Minibinder edits against the Acidilobus DUF98 domain-containing protein

Target sequence: MPAYLLSPPDALRELERRSSIELVIPGSTASEELSIAGKSLRLVSGQPSSDQIGVERLYLTAPRSVLHLDRHLLARYAQETTETGIEFMFIYANTGDLLVLEGERYRVSIPRVRASMIFHTHPEGACGLSGKDIESALDLLTEGGLASGSVTKSCAALVYRVGVVNEDEYLSFKSGKAVSYRTLRIERVGL

Starting binder: ERLILLISARDDDDDDDDDDRFRIKIISSDGEIAVYEVELPDEDSVEEKRFGDVTLVFKALDDNTMELTITRNGKPIILRFDN

Predicted starting complex, target first:
Amino acid sequence: MPAYLLSPPDALRELERRSSIELVIPGSTASEELSIAGKSLRLVSGQPSSDQIGVERLYLTAPRSVLHLDRHLLARYAQETTETGIEFMFIYANTGDLLVLEGERYRVSIPRVRASMIFHTHPEGACGLSGKDIESALDLLTEGGLASGSVTKSCAALVYRVGVVNEDEYLSFKSGKAVSYRTLRIERVGL
Amino acid sequence: ERLILLISARDDDDDDDDDDRFRIKIISSDGEIAVYEVELPDEDSVEEKRFGDVTLVFKALDDNTMELTITRNGKPIILRFDN
């Protein structure tokens, strides 16, 4: 399926900044160039080269790459959560900047913000997602976000998408039904 | 180059509502650049602070809503805190 040449964490920002984008469509015999909102979108036929990353692979690798890149920073704040009970929210803005919000014990003011990923810290041993965490993650994913979850020093519990979230999956996931999902994923990963 | 902004919660342990504030640390790969504390502005007032190429704009929208705009290289990040 379509592939981008950009790294996963900055792909959306680069798409907004670039005047032209190339999208490879396997199995197509035609090439097209479209002008959309002052941007050039070039559709090319052929097979992706080894230098290109498939869109599905971008979805799978993006949250893991971010968690790996910032693992020491995340572990430091997760340790503070273990020691104090104060949770920290890591907001990966679409601009590429990172915002870290310090919460309060039992009272957290969660802002409305456009982000690619949002993680928050949990005490050691509490690698999981509450129903409220899942609901917040779904809201982020339907607004274009890629992943959300909780982080301890050794573990992350993730909700992420590998495509556009459809309404049936959103409603089933929100209600807690145990069904097979096409675009939504939940998993735990070691850090 | 990525900047990291640490934003602290408004309430402290003594729970004095008149003393609500935000603490913002701006951190680069070279370490902490600045620490800034802001009390909530009065209704309809705006407070602006600049640190190099970063602009912070605090705006009280009403008694329960504050909007923080962080602008860097002309690109705003808008946070809306409701309570």

Every structure and every effect on binding described here came from computation, with no experiment behind it.

Mutant 1. Leu6 to Pro changed a residue in the binder's first strand that had rested against target Val100. The mutant scored below the starting design, which remained the reference. The pose shifted: Pro6 met target Glu102, while binder Ile77 and Phe81 picked up target Asp97 and Leu101, respectively. Proline lacks an amide hydrogen and restricts the backbone, so it probably distorted a strand that paired directly with the target.

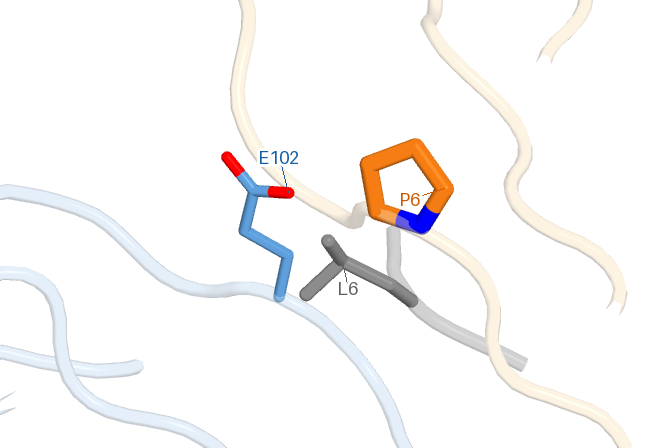
Leu6 to Pro near target Glu102, with the old binder laid onto the new pose, the old side chain gray, the new one orange and the target blue. These views use one predicted model apiece and draw its polar contacts as dashes; a bond that most other predictions lack is treated as absent in the text.

Mutant 2. Arg2 to Leu was combined with Ile4 to Leu. Arg2, in the binder's opening loop, had formed a salt bridge with target Asp70, and both residues had touched target Leu98. The pair scored below the reference. The binder could not be placed reliably on the target. Losing the charge was a plausible cause, although the two edits were not separated here.

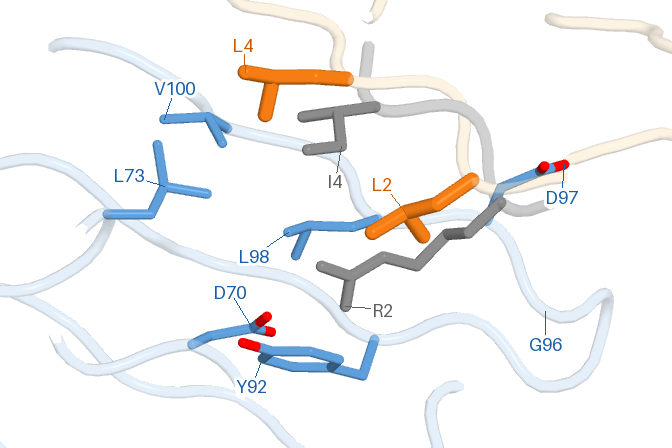
Arg2 to Leu and Ile4 to Leu, with target residues including Asp70, Leu98 and Val100.

Mutant 3. Leu79 to Arg replaced a side chain in the binder's seventh strand that had lain against target Leu99, Pro111 and Val113. The score fell below the reference's. No dependable pose emerged, perhaps because this nonpolar patch offered nothing to offset burying a charge.

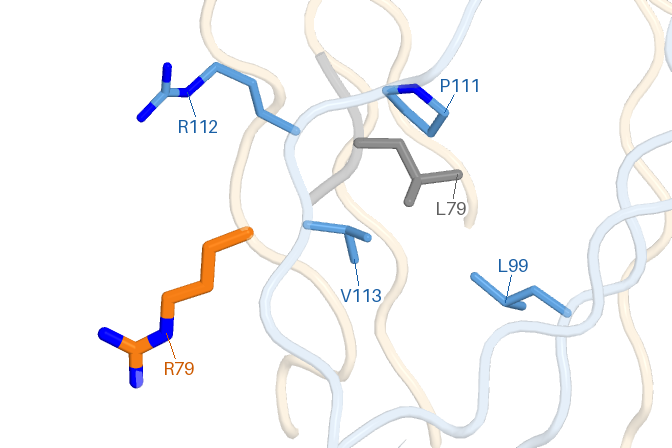
Leu79 to Arg, laid onto the earlier pose, beside target Leu99, Pro111, Arg112 and Val113.

Mutant 4. Ile70 to Phe and Arg72 to Met both lay in the binder's sixth strand, where Ile70 had touched target Leu99 and Arg72 had made a salt bridge with target Asp97. Together they scored below the reference. Each new side chain kept the same neighbour, but neutral Met72 could not form the bridge, and binder Leu3 lost its backbone hydrogen bond with target Leu98. The missing charge, the bulkier ring or both may have been responsible.

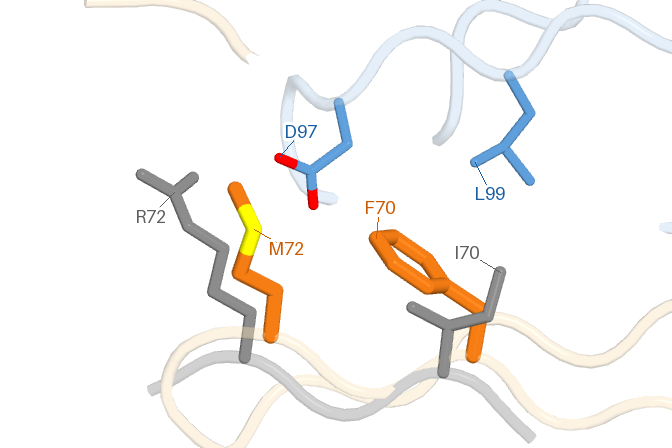
Arg72 to Met and Ile70 to Phe, with target Asp97 and Leu99.

Mutant 5. Leu79 to Lys put a flexible amine in place of the binder leucine facing target Leu99, Pro111 and Val113. It scored below the reference. As with arginine, the placement was uncertain, supporting the inference that a positive charge did not suit this hydrophobic surface.

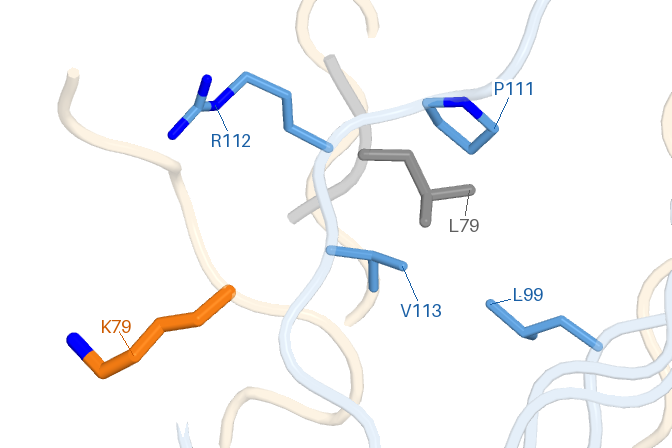
Leu79 to Lys, laid onto the earlier pose, beside target Leu99, Pro111, Arg112 and Val113.

Mutant 6. Arg72 to Gln exchanged the binder's salt-bridge partner for target Asp97 for a neutral, polar residue. This single edit came in below the reference. There was no trustworthy pose from which to read contacts. Both glutamine and the earlier methionine lacked a charge, suggesting that pairing with the aspartate helped position the binder.

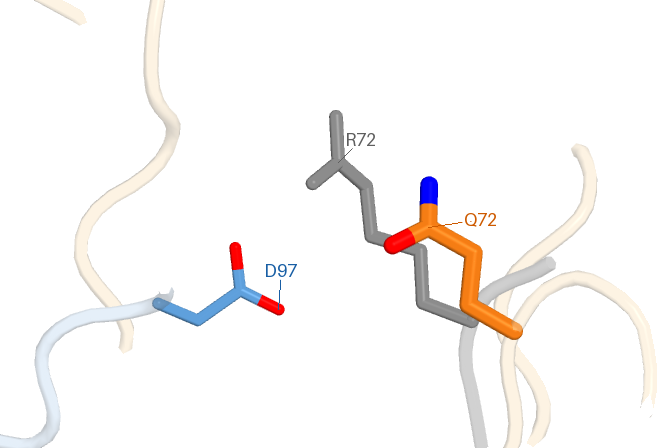
Arg72 to Gln, laid onto the earlier pose, near target Asp97.

Mutant 7. Leu5 to Ile altered a first-strand binder residue that had made backbone hydrogen bonds with target Leu98 and Val100 and leaned on target Leu99. The mutant scored above the reference and replaced it. Ile5 kept all these contacts, and binder Asp11 gained one with target Arg105. The local contacts did not explain the gain, but isoleucine branches at its beta carbon and favors extended backbones, so it may have steadied the strand.

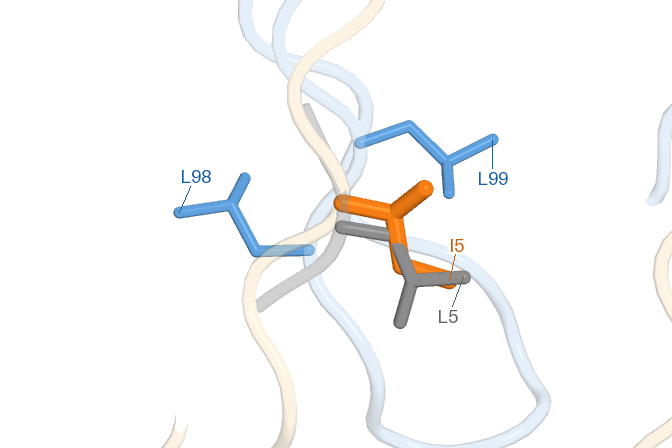
Leu5 to Ile, with target Leu98 and Leu99.

Mutant 8. Ile5 to Ala trimmed the newly adopted binder side chain, which had covered target Leu99, to a methyl group. The result was a score below the reference. The backbone bonds survived, but Ala5 no longer reached Leu99, and binder Arg2 came off target Leu98. New contacts from binder Leu3 and Ile77 to target Asp97 did not compensate. Position 5 appeared to need hydrophobic bulk as well as backbone pairing.

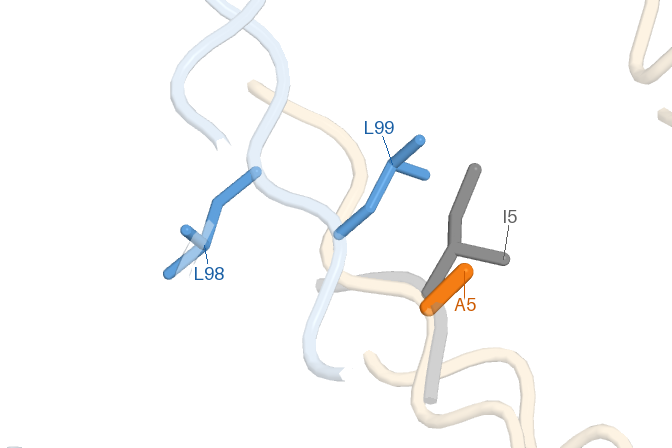
Ile5 to Ala, with target Leu98 and Leu99.

Mutant 9. Glu1 to Asp accompanied Arg2 to His. Binder Glu1 had only grazed target Asp97, whereas Arg2 had bridged to target Asp70 and lain along Asp97 and Leu98. This mutant scored far below the reference. Asp1 had no persistent contact, His2 retained only Leu98, and the backbone of binder Leu3 lost its hydrogen bond to Asp97. The shorter, mostly neutral histidine seemed the likelier cause, though neither edit was tested alone.

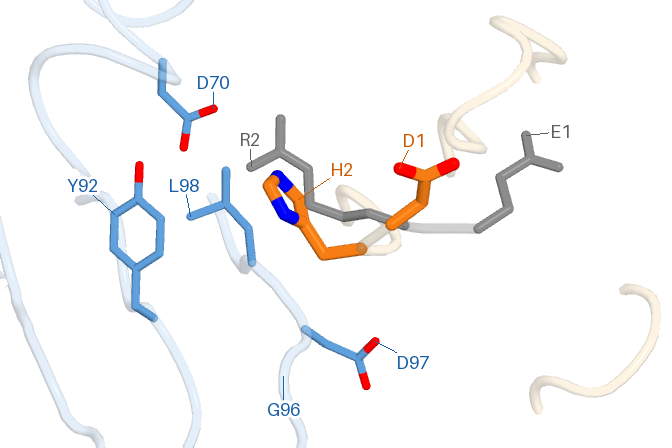
Arg2 to His and Glu1 to Asp, with target residues including Asp70, Asp97 and Leu98.

Mutant 10. Arg2 to Lys was paired with Ile70 to Leu. The binder's arginine had engaged target Asp70, Asp97 and Leu98, and its isoleucine had met target Leu99. The score dropped far below the reference's. Lys2 kept the salt bridge and Leu98 but left Asp97, which also lost its hydrogen bond from binder Leu3. Leu70 merely brushed Leu99, while binder Phe81 gained target Leu101. Keeping the charge was not enough in this pair; arginine's shape, isoleucine's fit or both probably mattered.

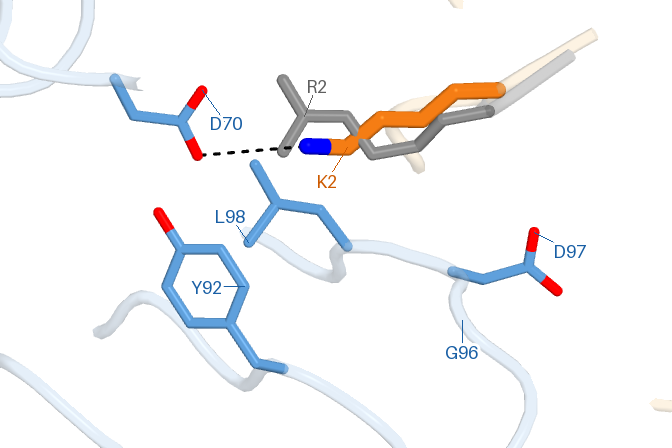
Arg2 to Lys, with target residues including Asp70, Asp97 and Leu98.

Mutant 11. Asp82 to Phe changed a seventh-strand binder residue whose backbone had hydrogen-bonded with that of target Arg107. It scored about level with the reference and was not kept. Phe82 preserved the bond and added packing against Arg107, while binder Asp11 lost its packing on target Arg105. These changes may have cancelled, or the position may have contributed mainly through its backbone.

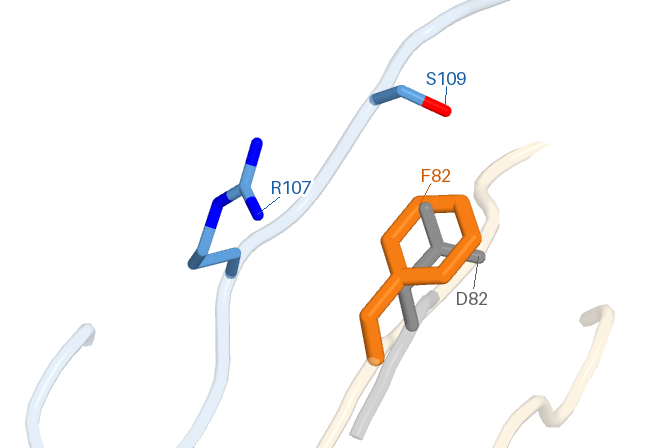
Asp82 to Phe, with target Arg107 and Ser109.

Mutant 12. Arg2 to Leu, now on its own, replaced the binder side chain spanning target Asp70, Asp97 and Leu98. It landed far below the reference. Leu2 made only a glancing contact with Leu98. Binder Leu3 lost its bond to Asp97 and binder Asp11 left target Arg105, although binder Ile77 gained Asp97. This isolated the importance of Arg2. Taken with the histidine and lysine mutants, it suggested that arginine both supplied a charge and held the start of the strand against the target.

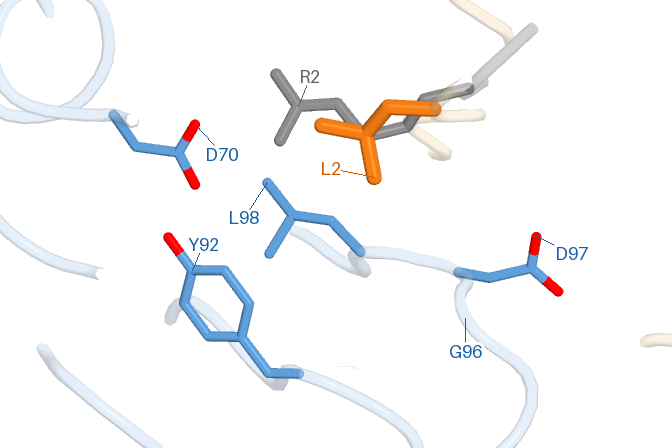
Arg2 to Leu, with target residues including Asp70, Asp97 and Leu98.

Mutant 13. Pro76 to Ser changed a residue in the binder's seventh strand that had made no lasting contact with the target. The mutant scored far above the reference and was carried forward. Ser76 formed a backbone hydrogen bond to target Asn94. Nearby, binder Lys75 settled against Asn94, binder Arg72 reached target Thr95, and binder Asn73 hydrogen-bonded to the Thr95 backbone. Removing the proline ring freed an amide hydrogen and relaxed the backbone, which probably let this segment fit the target loop.

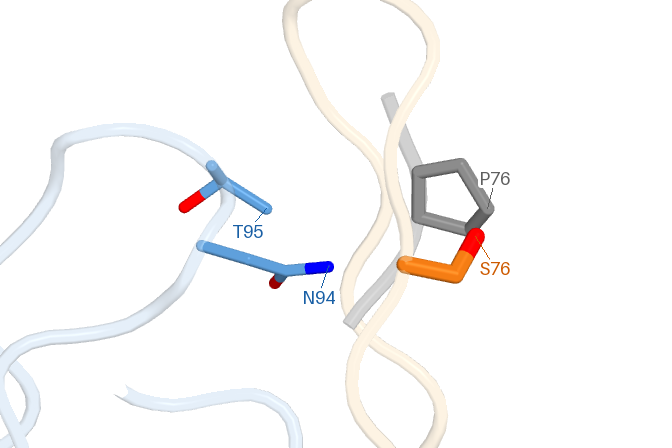
Pro76 to Ser, with target Asn94 and Thr95.

Mutant 14. Leu3 to Asn and Ala9 to Val were both in the binder's first strand. Leu3 had touched target Asp97 and bonded through its backbone to Asp97 and Leu98; Ala9 had touched target Tyr106. Scoring above the reference, this mutant took its place. Asn3 kept those contacts and added a side-chain hydrogen bond to Asp97, and Val9 stayed on Tyr106. Binder Ile5 gained packing on Asp97 as binder Arg72 lost it. The polar partner for the aspartate, valine's preference for strands or both could have helped.

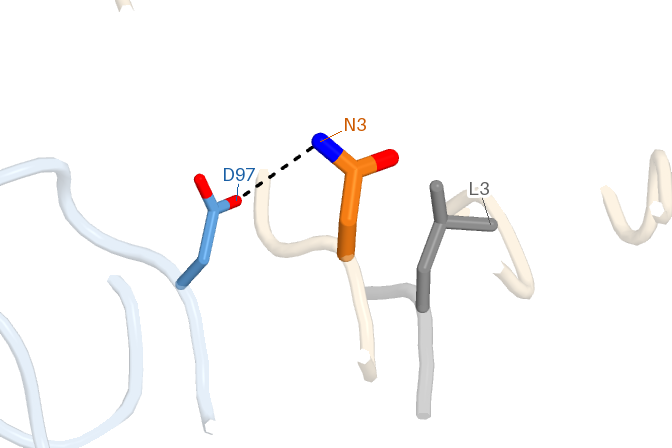
Leu3 to Asn, with target Asp97.

Mutant 15. Asp20 to Gln came with Leu79 to Val. Asp20, in the binder's second strand, had touched and hydrogen-bonded to target Tyr106; Leu79 by now sat against target Leu99, Leu101 and Ile110. The combination scored below the reference. Gln20 only skimmed target Arg105, and Val79 made just faint contacts. Binder Ile5 lost Leu99, binder Ile77 traded target Ile110 and Arg114 for Val113, and binder Leu6 gained target Tyr77. Either the lost hydrogen bond or valine's shorter reach could have explained the decline.

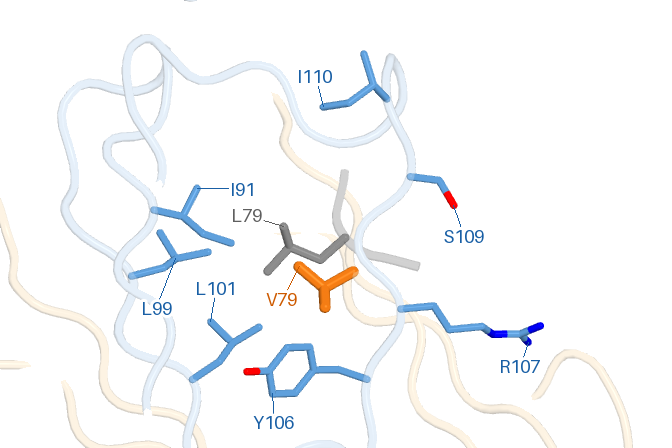
Leu79 to Val, with target residues including Leu99, Leu101, Tyr106, Arg107 and Ile110.

Mutant 16. Leu6 to Pro was repeated on the current reference, in which binder Leu6 still lay against target Val100. This time it scored far below the reference. No reliable complex was predicted. As in mutant 1, proline probably disrupted the strand between binder residues 5 and 7, both of which paired with the target backbone.

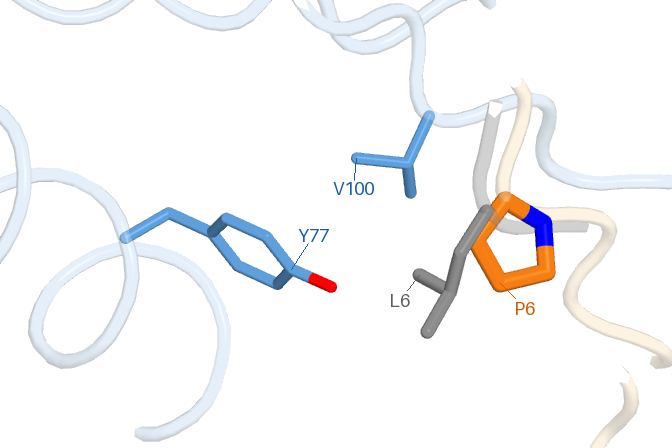
Leu6 to Pro, with target Tyr77 and Val100.

The best design was mutant 14, which carried Leu3 to Asn, Leu5 to Ile, Ala9 to Val and Pro76 to Ser. It scored far above the starting design, and its interface was predicted with confidence.

Final binder: ERNIILISVRDDDDDDDDDDRFRIKIISSDGEIAVYEVELPDEDSVEEKRFGDVTLVFKALDDNTMELTITRNGKSIILRFDN

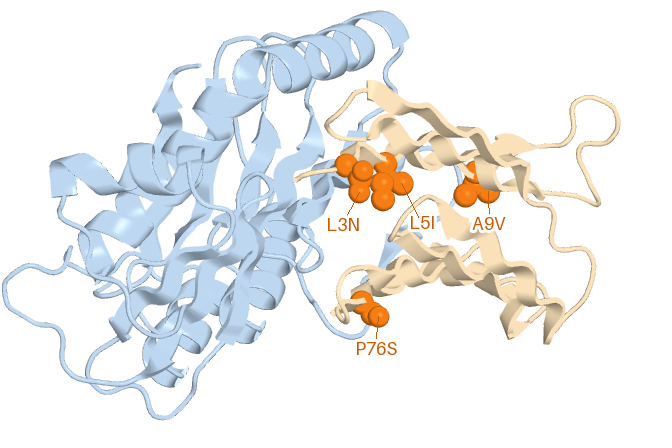
The final complex, with the target pale blue, the binder pale orange and side chains that differ from the start as orange spheres.

For this target, the predictions favored backbone pairing along two binder strands: residues 3, 5 and 7 with target Leu98, Val100 and Glu102, and residues 80 and 82 with target Ser109 and Arg107. They favored substantial aliphatic side chains around target Leu99 and Leu101, with isoleucine preferred at binder position 5 and leucine at 79, alongside Ile7 and Ile70. The preferred partners for target Asp70 and Asp97 were arginines at binder positions 2 and 72. Serine at 76 offered a free backbone amide near target Asn94. Binder Asn3 and Val9 were favored as a pair, and Asp20 supplied a hydrogen bond to target Tyr106, though its separate value was untested.

The predictions disfavored proline at binder positions 6 and 76, a positive charge at 79, alanine at 5, and every mutant that replaced Arg2 or Arg72. Adding an aromatic ring at 82 brought no predicted benefit.